Student: The target is a carbonic anhydrase from Sphingomonadales, possibly just one domain of it, and the binder is a 78-residue minibinder. What does the surface it has to cover look like?
Target sequence: MSSAAVASGWAYEGEHGAERWGDLDPAFATCARGTMQSPVDLGEANTTGAVSVSTSYHAAPLAILNNGHTVQANLPGGSTMQSGSKTFRLMQVHFHAQSEHTLNRRHFPLEAHFVHASDTAELAVLGVVFTWGAYSAELQKLIDAAPKTEAGPVEHAEVIFDPAKLLPQGEPGISVYRYMGSLTTPPCTEGVNWHVAVKPVEASEAQMAQLRAIMHDNARPVQPLNGRLLVASL
Starting binder sequence: MRRSRYRELKRMLREDPKRFERFLERLVASSGSEAFEEIAMERFYRYMAAKGSPSDEEAVKEFMTRILNLILIEFGDA

A model of the two together, with the target as the first chain:
């Protein structure tokens, strides 16, 4: 299947905006009828616990695309995240502006999604929210290389991208909010193991503006928790 | 507009699994991802090895759901 195939015509605003996704295509019905949808407001956390993930991410030559909805860096393999007894392999990192998850109904300027699959193709996402602050050299590599319109993947063998540099630093484990959710774009498939880092990372306001100029507004509104377990790490 | 990529690929899998294998191999070649190749092809061969059991319909649904999600996250459009 080529990236040129138009599955949708879906968008974030207007006639094909997020509130209408479930009606655009029978394959997207879960967007409207699913009870375990993402993103959510993390302020609705209903349990606390010692919940963390560990990562073993490795740098690789940059492969980057713009799919018309986001900027995405693809990873070749070898990078992993451990969540409980499960190991997930990092497949790609992509971005949303503003953040998709909220904290007490407030957005962060940017959210990165580190998307993983297990050996049985079970999905897990590590979300990392950004605040305005220190310049991020690693984020700038993506901003500089990203196609401005739908294109790619484009390979930049001379640019080494290290996804670990976009994670909260300082400890081997990353404290997270943990819940079961969904893809945040059509087809909104459920069964996704969600993790959102408690500690934000920093990038400059200018960097976030550059990325938003490429991606535009691409955040799905928060969805009902519907009584799901949402565990906040301390 | 096509009805469902899921239904079309499911039909291919059931009726012409060699064609489905070639479809996956083309995606693997296009991705360049070792992780995508290993996960996708292992799932396909495991599914083929288990085919024919009384729980076949549930196995097909599980395989299709997971493989299409894997394709979507790799390429951004399944």
């Amino acid at each position: 299947m080529s990236s040129a195939a138009v599955a949708s015509g879906w968008a974030y605003e207007g006639e094909h905006g997020a509130e209408r996704w479930g009606d655009l295509d029978p394959a997207f019905a879960t967007c409207a009828r699913g009870t375990m949808q993402s993103p959510v407001d993390l302020g609705e956390a209903n349990t606390t616990g010692a919940v963390s993930v560990s990562t073993s991410y490795h740098a690789a030559p940059l492969a980057i695309l713009n799919n018309g909805h986001t900027v995405q860096a693809n990873l070749p393999g070898g990078s992993t995240m451990q969540s409980g007894s499960k190991t997930f392999r990092l497949m790609q990192v992509h971005f949303h502006a503003q953040s998709e998850h909220t904290l007490n109904r407030r957005h962060f300027p940017l959210e990165a999604h580190f998307v993983h699959a297990s050996d049985t193709a079970e999905l897990a996402v590590l979300g990392v929210v950004f605040t305005w602050g220190a310049y991020s050299a690693e984020l700038q590599k993506l901003i500089d290389a990203a196609p401005k319109t739908e294109a790619g993947p484009v390979e930049h063998a001379e640019v080494i991208f290290d996804p670990a540099k976009l994670l909260p630093q300082g400890e081997p484990g990353i404290s997270v909010y943990r819940y079961m959710g969904s893809l945040t774009t059509p087809p909104c498939t459920e069964g996704v193991n969600w993790h959102v880092a408690v500690k934000p990372v920093e990038a400059s306001e200018a960097q976030m503006a550059q990325l938003r100029a490429i991606m535009h507004d691409n955040a799905r509104p928060v969805q009902p928790l519907n009584g799901r377990l949402l565990v906040a790490s301390l | 507009m096509r009805r469902s990529r899921y239904r079309e690929l499911k039909r291919m899998l059931r009726e012409d699994p060699k064609r489905f294998e070639r479809f996956l191999e083309r995606l693997v070649a296009s991705s360049g991802s070792e992780a995508f190749e290993e996960i996708a092809m292992e799932r396909f061969y495991r599914y083929m090895a288990a085919k024919g059991s009384p729980s076949d319909e549930e196995a097909v649904k599980e395989f299709m759901t997971r493989i299409l999600n894997l394709i979507l996250i790799e390429f951004g459009d399944a």

Tutor: It is a mixed surface. Strands supply a largely nonpolar patch, with the target's Met91, Val115, Ala117, Ala121 and Leu123, edged by polar Gln72, Asn74 and Gln92. Loops around it add Trp10, Pro26, Ala27, Phe28, Pro76, Thr120, Pro186, Pro187 and Thr189. Two charges stand out: acidic Asp25 and basic Arg89. Everything we say here about structure or binding comes from computed predictions, not from measurements. For the starting binder, the parent for now, those predictions settle on no reliable placement, so its contacts can't be listed.

Student: The first step is Glu34→Asn, at the binder's helix 3. Does this variant hold on to the target more tightly?

Tutor: Seemingly not; its predicted grip loosens, and the parent stays. The swap trades a negative charge for a neutral amide. Neither version has a trustworthy placement, so no contact explains the drop.

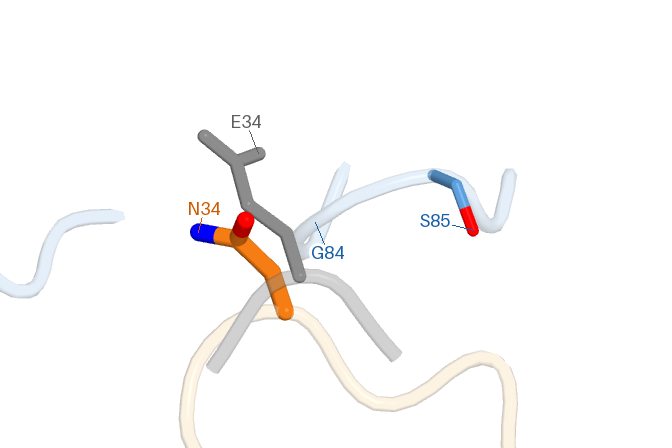
Close-up of Glu34→Asn near the target's Gly84 and Ser85, with the old side chain gray, the new one orange and the target blue. In every panel, a dashed line is a polar contact in that particular model; the text counts only contacts that most of the models share.

Student: Next, Ile39→Gln/Arg66→Leu, on the binder's helices 3 and 4. Predict the consequence for target engagement.

Tutor: Probably weaker engagement, so neither swap is kept. One position goes from greasy to polar, the other from charged to greasy. The pair can't be separated, and without a dependable placement before or after, the cause stays open.

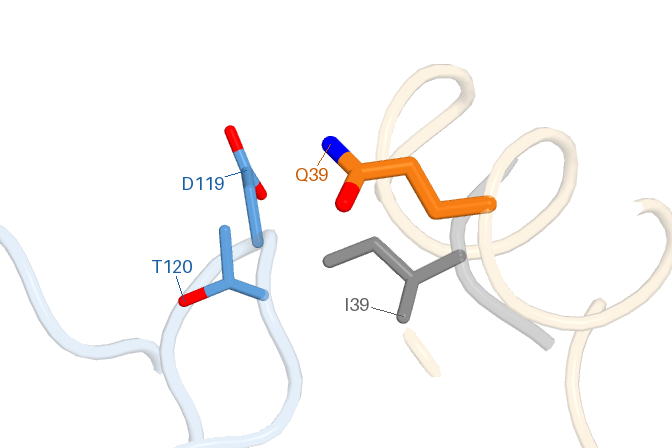
Close-up of Ile39→Gln, with the target's Asp119 and Thr120 drawn.

Student: Now four swaps from the same parent: Arg5→Ile on helix 1, Glu38→Lys on helix 3, and Arg66→Lys and Ile73→Leu on helix 4. Would they help or hurt the interaction with the target?

Tutor: Hurt, according to the prediction; the parent is unchanged. Glu38→Lys reverses a charge, Arg5→Ile removes one, and the other two are conservative. Any of them could be responsible, and no reliable contacts exist to narrow it down.

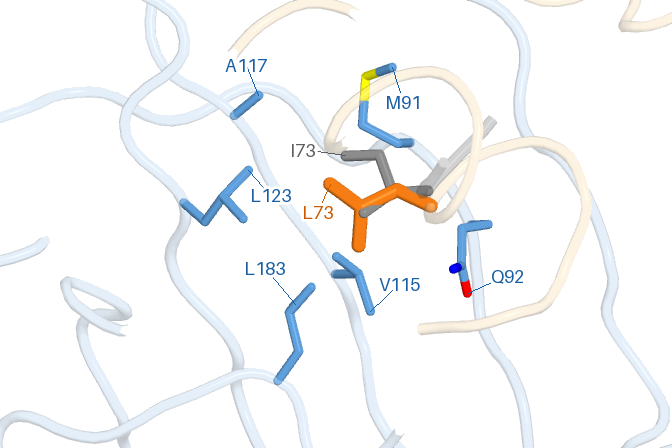
Close-up of Ile73→Leu, with the target's Met91, Gln92, Val115, Ala117, Leu123 and Leu183 drawn.

Student: Thinking about Leu27→Glu for the binder, on helix 2. Worth it?

Tutor: Probably not; binding is predicted to fall, and leucine stays. This is a single swap, so the loss belongs to it: a nonpolar side chain becomes a charged one. Whether that matters at the target or within the binder itself, the predictions don't show.

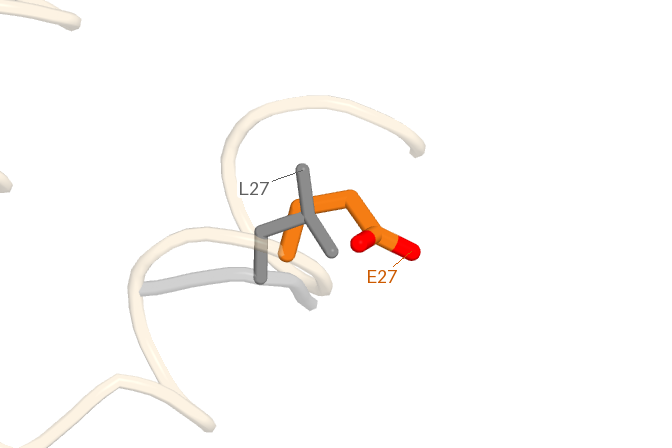
Close-up of Leu27→Glu, where no target residue is close enough to be drawn.

Student: What about Ser33→Glu/Ala78→Leu, both in binder loops? Give me your best estimate: does the pair strengthen, weaken or preserve binding?

Tutor: It weakens predicted binding, by this estimate, and the parent carries on as it was. One swap adds a negative charge, the other adds greasy bulk at the chain's last residue. Neither can be blamed separately, and the contacts are again unknown.

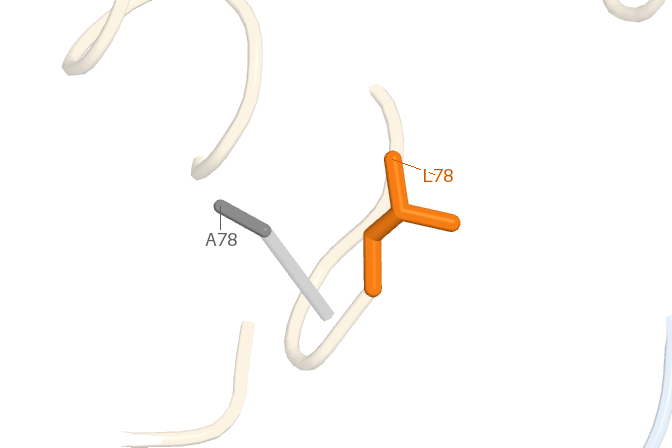
Close-up of Ala78→Leu, where no target residue is close enough to be drawn.

Student: Asn69→His/Asp77→Leu comes next, on helix 4 and in the loop after it. Where does it land relative to the parent?

Tutor: Below it, by prediction, so both swaps are dropped. Asp77→Leu removes a charge, while Asn69→His exchanges one polar side chain for a larger one. With no settled placement on either side, the reason can't be read off.

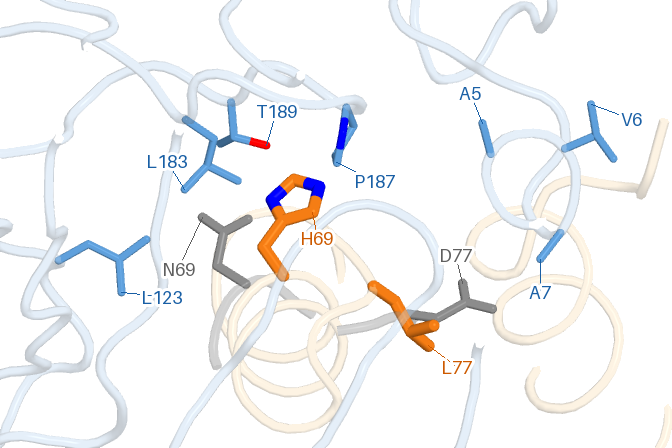
Close-up of Asn69→His/Asp77→Leu, with target residues including Leu123, Leu183, Pro187 and Thr189 drawn.

Student: Back to helix 4 for Ile73→Val, alone this time. Does that variant hold on more tightly?

Tutor: Seemingly yes; the model ranks it better, and it becomes the parent. The binder now has a readable placement. The backbone at Val73 hydrogen-bonds to the target's Gln72 and Gln92, and its side chain packs against Met91, Val115 and Leu123. A small nonpolar side chain suits those neighbors. Why it beats isoleucine, also nonpolar, is less clear, because the old contacts are unknown.

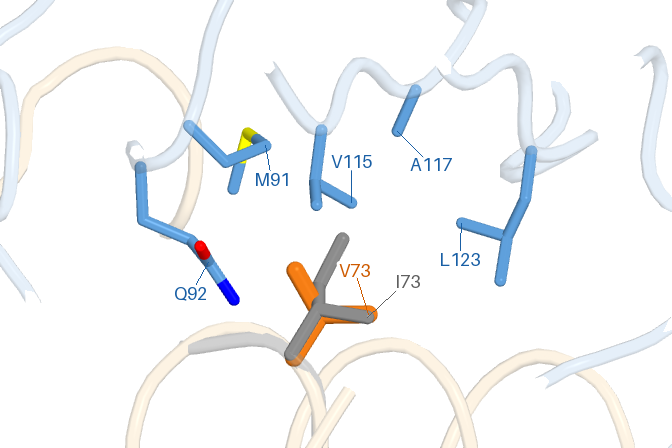
Close-up of Ile73→Val, with the target's Met91, Gln92, Val115, Ala117 and Leu123 drawn.

Student: From that new parent, try Val73→Lys. What consequence do you predict for engagement?

Tutor: Probably much weaker engagement; valine stays. The reliable placement disappears, and with it the contacts to Gln72, Gln92, Met91, Val115 and Leu123. The likely reason is that a positive charge is a poor match for the nonpolar residues valine was touching.

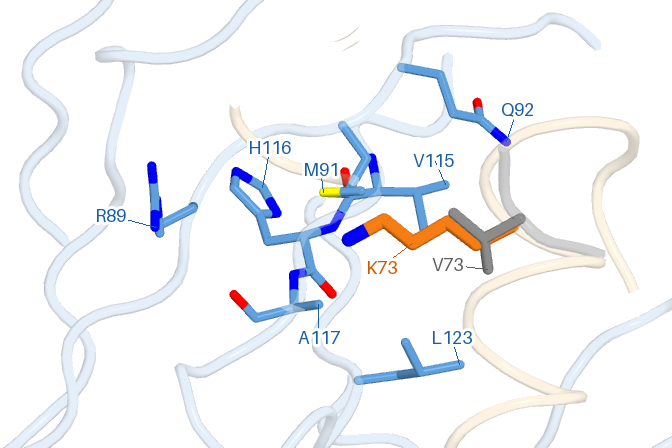
Close-up of Val73→Lys, with target residues including Arg89, Met91, Val115, His116 and Leu123 drawn.

Student: Then Met1→Arg/Arg66→Leu, at the binder's first residue and on helix 4. Help or hurt?

Tutor: Hurt, and badly, in the prediction; the parent keeps both original residues. There, Met1 only grazes the target's Ala27 and Phe28. Arg66 does more: it hydrogen-bonds to Thr120, both backbone and side chain, and rests against Ala121. The variant has no dependable placement. Leucine's side chain can't hydrogen-bond, which may contribute, but the two swaps came together.

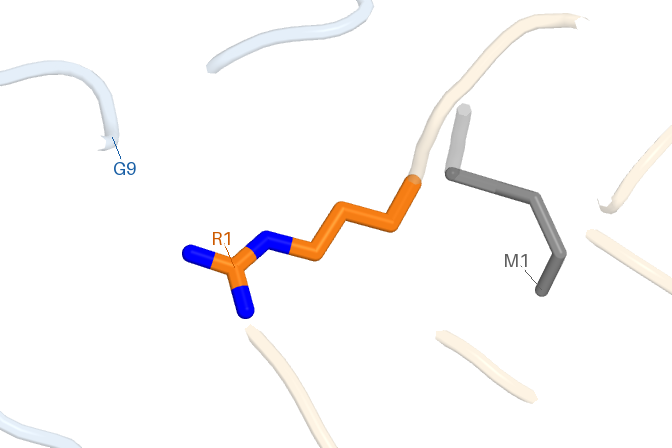
Close-up of Met1→Arg, with the target's Gly9 drawn.

Student: Thinking about Glu74→Met/Ala78→Leu, at the end of helix 4 and the chain's last residue. Worth it?

Tutor: Probably, yes. A large gain in binding is predicted, and both swaps are carried forward. The binder's Glu74 offered only a backbone hydrogen bond to the target's Asn74. Met74 keeps that, adds one to Gln72, and packs on Asn74 and Met91. Residue 78 loses its backbone bond to the target's His94, and Leu78 makes no lasting contact. Elsewhere, the binder's Ser4 gains hydrogen bonds to Asp25 and packing on Phe28, while Arg3 leaves Pro26 and Glu38 leaves Arg89. Methionine's nonpolar contact with Met91 is a plausible contributor, but the pair was not tested apart.

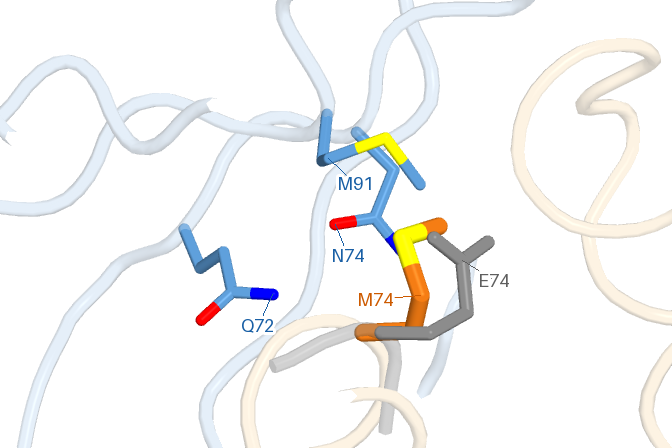
Close-up of Glu74→Met, with the target's Gln72, Asn74 and Met91 drawn.

Student: Now Ser30→Lys/Ala35→Val, on helices 2 and 3. Does the new parent gain strength, lose it or stay level?

Tutor: It weakens, by this estimate, so the parent stands. Lys30 merely grazes the target's Pro153, where Ser30 had no steady contact. Val35 keeps Ala35's packing on Arg89 and adds Met91. Asn69 and Leu70 also pick up contacts, with Leu123 and Ala121. Against that, Ser4 loses its side-chain bond to Asp25 and its packing on Phe28, and Tyr6 comes off Ala27. Those losses may outweigh the gains, though neither swap can be singled out.

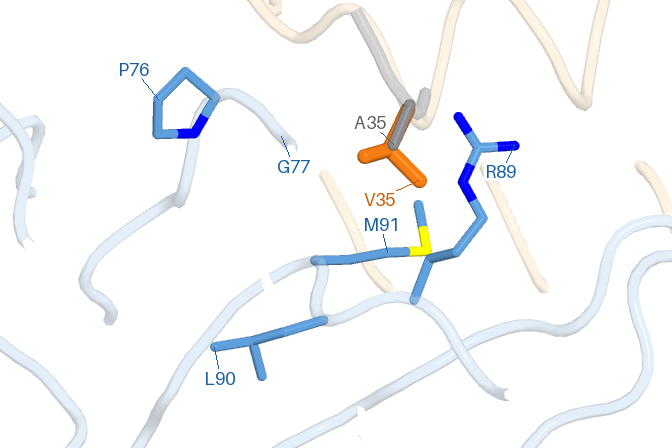
Close-up of Ala35→Val, with the target's Pro76, Gly77, Arg89, Leu90 and Met91 drawn.

Student: Leu72→Asp, on helix 4. Where would it land relative to the parent?

Tutor: Far below it, by prediction, and leucine is retained. Both side chains pack on the target's Pro187, so the contact survives in name. A charged group is probably a worse partner for nonpolar proline. Ser4 also loses its contacts with Asp25 and Phe28, while Leu70 gains one with Ala121.

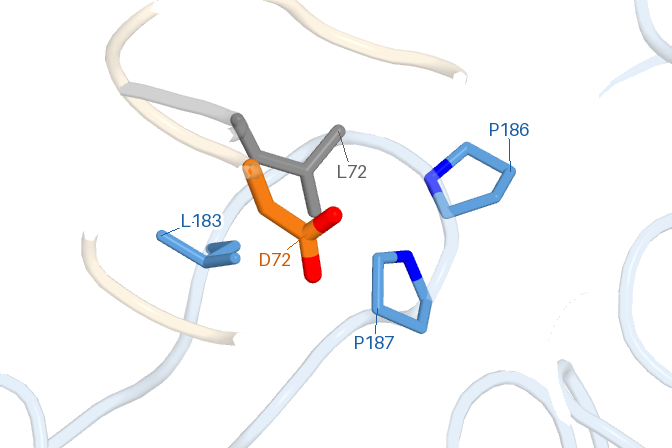
Close-up of Leu72→Asp, with the target's Leu183, Pro186 and Pro187 drawn.

Student: What if Ala35→Val is paired with Asp77→Ser instead? Does that grip the target more tightly?

Tutor: Seemingly not; the predicted grip loosens a great deal, and neither swap is kept. Val35 again touches both Arg89 and Met91. But Asp77 had a hydrogen bond to the target's Ser8, and Ser77 has no steady contact. Ser4 also lets go of Asp25 and Phe28. Losing those polar contacts may matter, but the two swaps' shares are unknown.

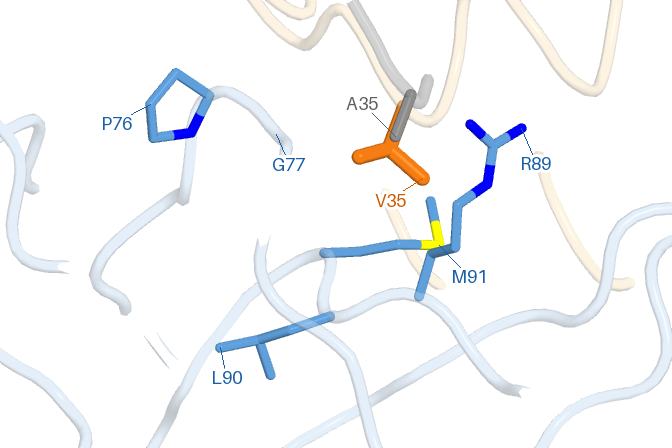
Close-up of Ala35→Val in the variant that also carries Asp77→Ser, with the target's Pro76, Gly77, Arg89, Leu90 and Met91 drawn.

Student: Four at once: Tyr6→Ser on helix 1, Gly32→Ile in a loop, Arg43→Tyr on helix 3 and Phe75→Ile on helix 4. Predict the consequence.

Tutor: Probably much weaker engagement; all four are discarded. In the parent, Tyr6 packs on the target's Ala27 and Pro187, and Arg43 on Thr120 and Ala121. Gly32 and Phe75 make only light contact, with Pro76 and Asn67. The variant has no reliable placement. Serine is too small to replace tyrosine's packing, which may be part of it, but nothing isolates one swap.

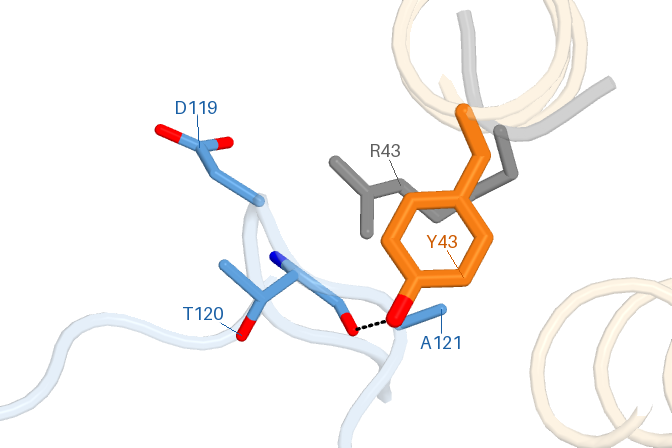
Close-up of Arg43→Tyr, with the target's Asp119, Thr120 and Ala121 drawn.

Student: And Arg3→Leu/Tyr6→Arg/Ser30→Lys/Arg43→Leu, spread over the first loop and helices 1, 2 and 3? Help or hurt?

Tutor: Help, by prediction, and all four swaps join the parent. Yet the listed contacts mostly get thinner. Leu3 still grazes Asp25 but misses Ala7. Arg6 keeps tyrosine's packing on Pro187 and gives up Ala27. Lys30 lightly meets Pro153, and Leu43 only skims Thr120 and Ala121, where Arg43 packed. So these contacts don't explain the gain, and no single swap can claim it.

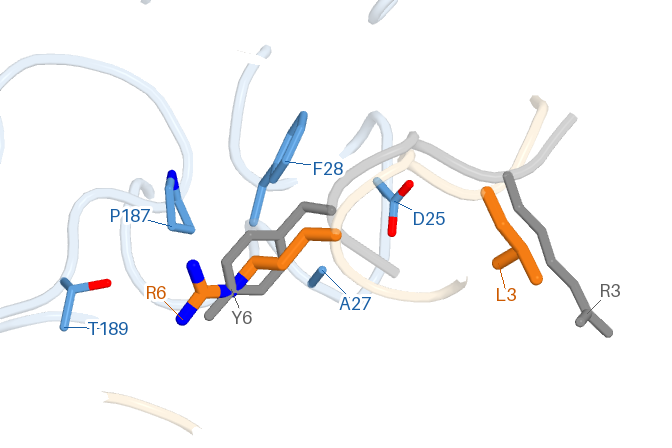
Close-up of Tyr6→Arg and Arg3→Leu, with the target's Asp25, Ala27, Phe28, Pro187 and Thr189 drawn.

Student: So which design finishes on top?

Tutor: That last one. It is predicted to be far better than the start, with a confident interface, and it carries Arg3→Leu, Tyr6→Arg, Ser30→Lys, Arg43→Leu, Ile73→Val, Glu74→Met and Ala78→Leu.
Final binder sequence: MRLSRRRELKRMLREDPKRFERFLERLVAKSGSEAFEEIAMELFYRYMAAKGSPSDEEAVKEFMTRILNLILVMFGDL

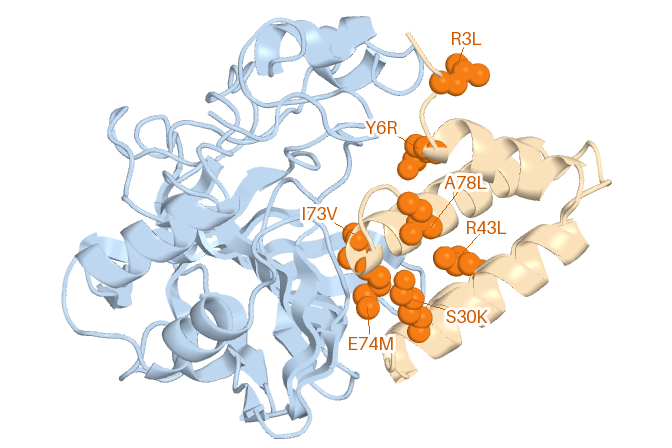
The whole final complex, with the target pale blue, the binder pale orange, and the side chains that differ from the start shown as orange spheres.

Student: What does this target want from a binder, then?

Tutor: The predictions favor a nonpolar stretch on helix 4, framed by polar and charged contacts.

Position 73 is the clearest case. It wants a small nonpolar side chain against Met91, Val115 and Leu123: valine outranks isoleucine, and lysine is heavily penalized. Leucine there appeared only in a losing group. Position 72 should also stay nonpolar, facing Pro187, since aspartate alone costs a lot. Methionine at 74 looks favorable beside Met91, though it arrived with Leu78.

Around that stretch, keep side chains that answer the target's polar groups. Arg66 bonds to Thr120, and every replacement tried, leucine or lysine, lost, though always in company. Asp77 bonds to Trp10 in the final model; leucine and serine there also lost only in combination. Arg7 pairs with Asp25 and Glu38 with Arg89, opposite charges in both cases. Ser4 reaches Asp25 too, and its contacts faded in several weaker variants.

On helix 3, alanine at 35 is the safer choice, as valine lost in both pairings despite touching more of the target. Keep Glu34 and Leu27 as well: each did worse when swapped alone, for reasons the contacts leave open. Position 6 is more tolerant, since tyrosine and arginine both appear in strong designs.

Above all, avoid putting charge against the nonpolar patch, and don't judge a swap by how many contacts it adds.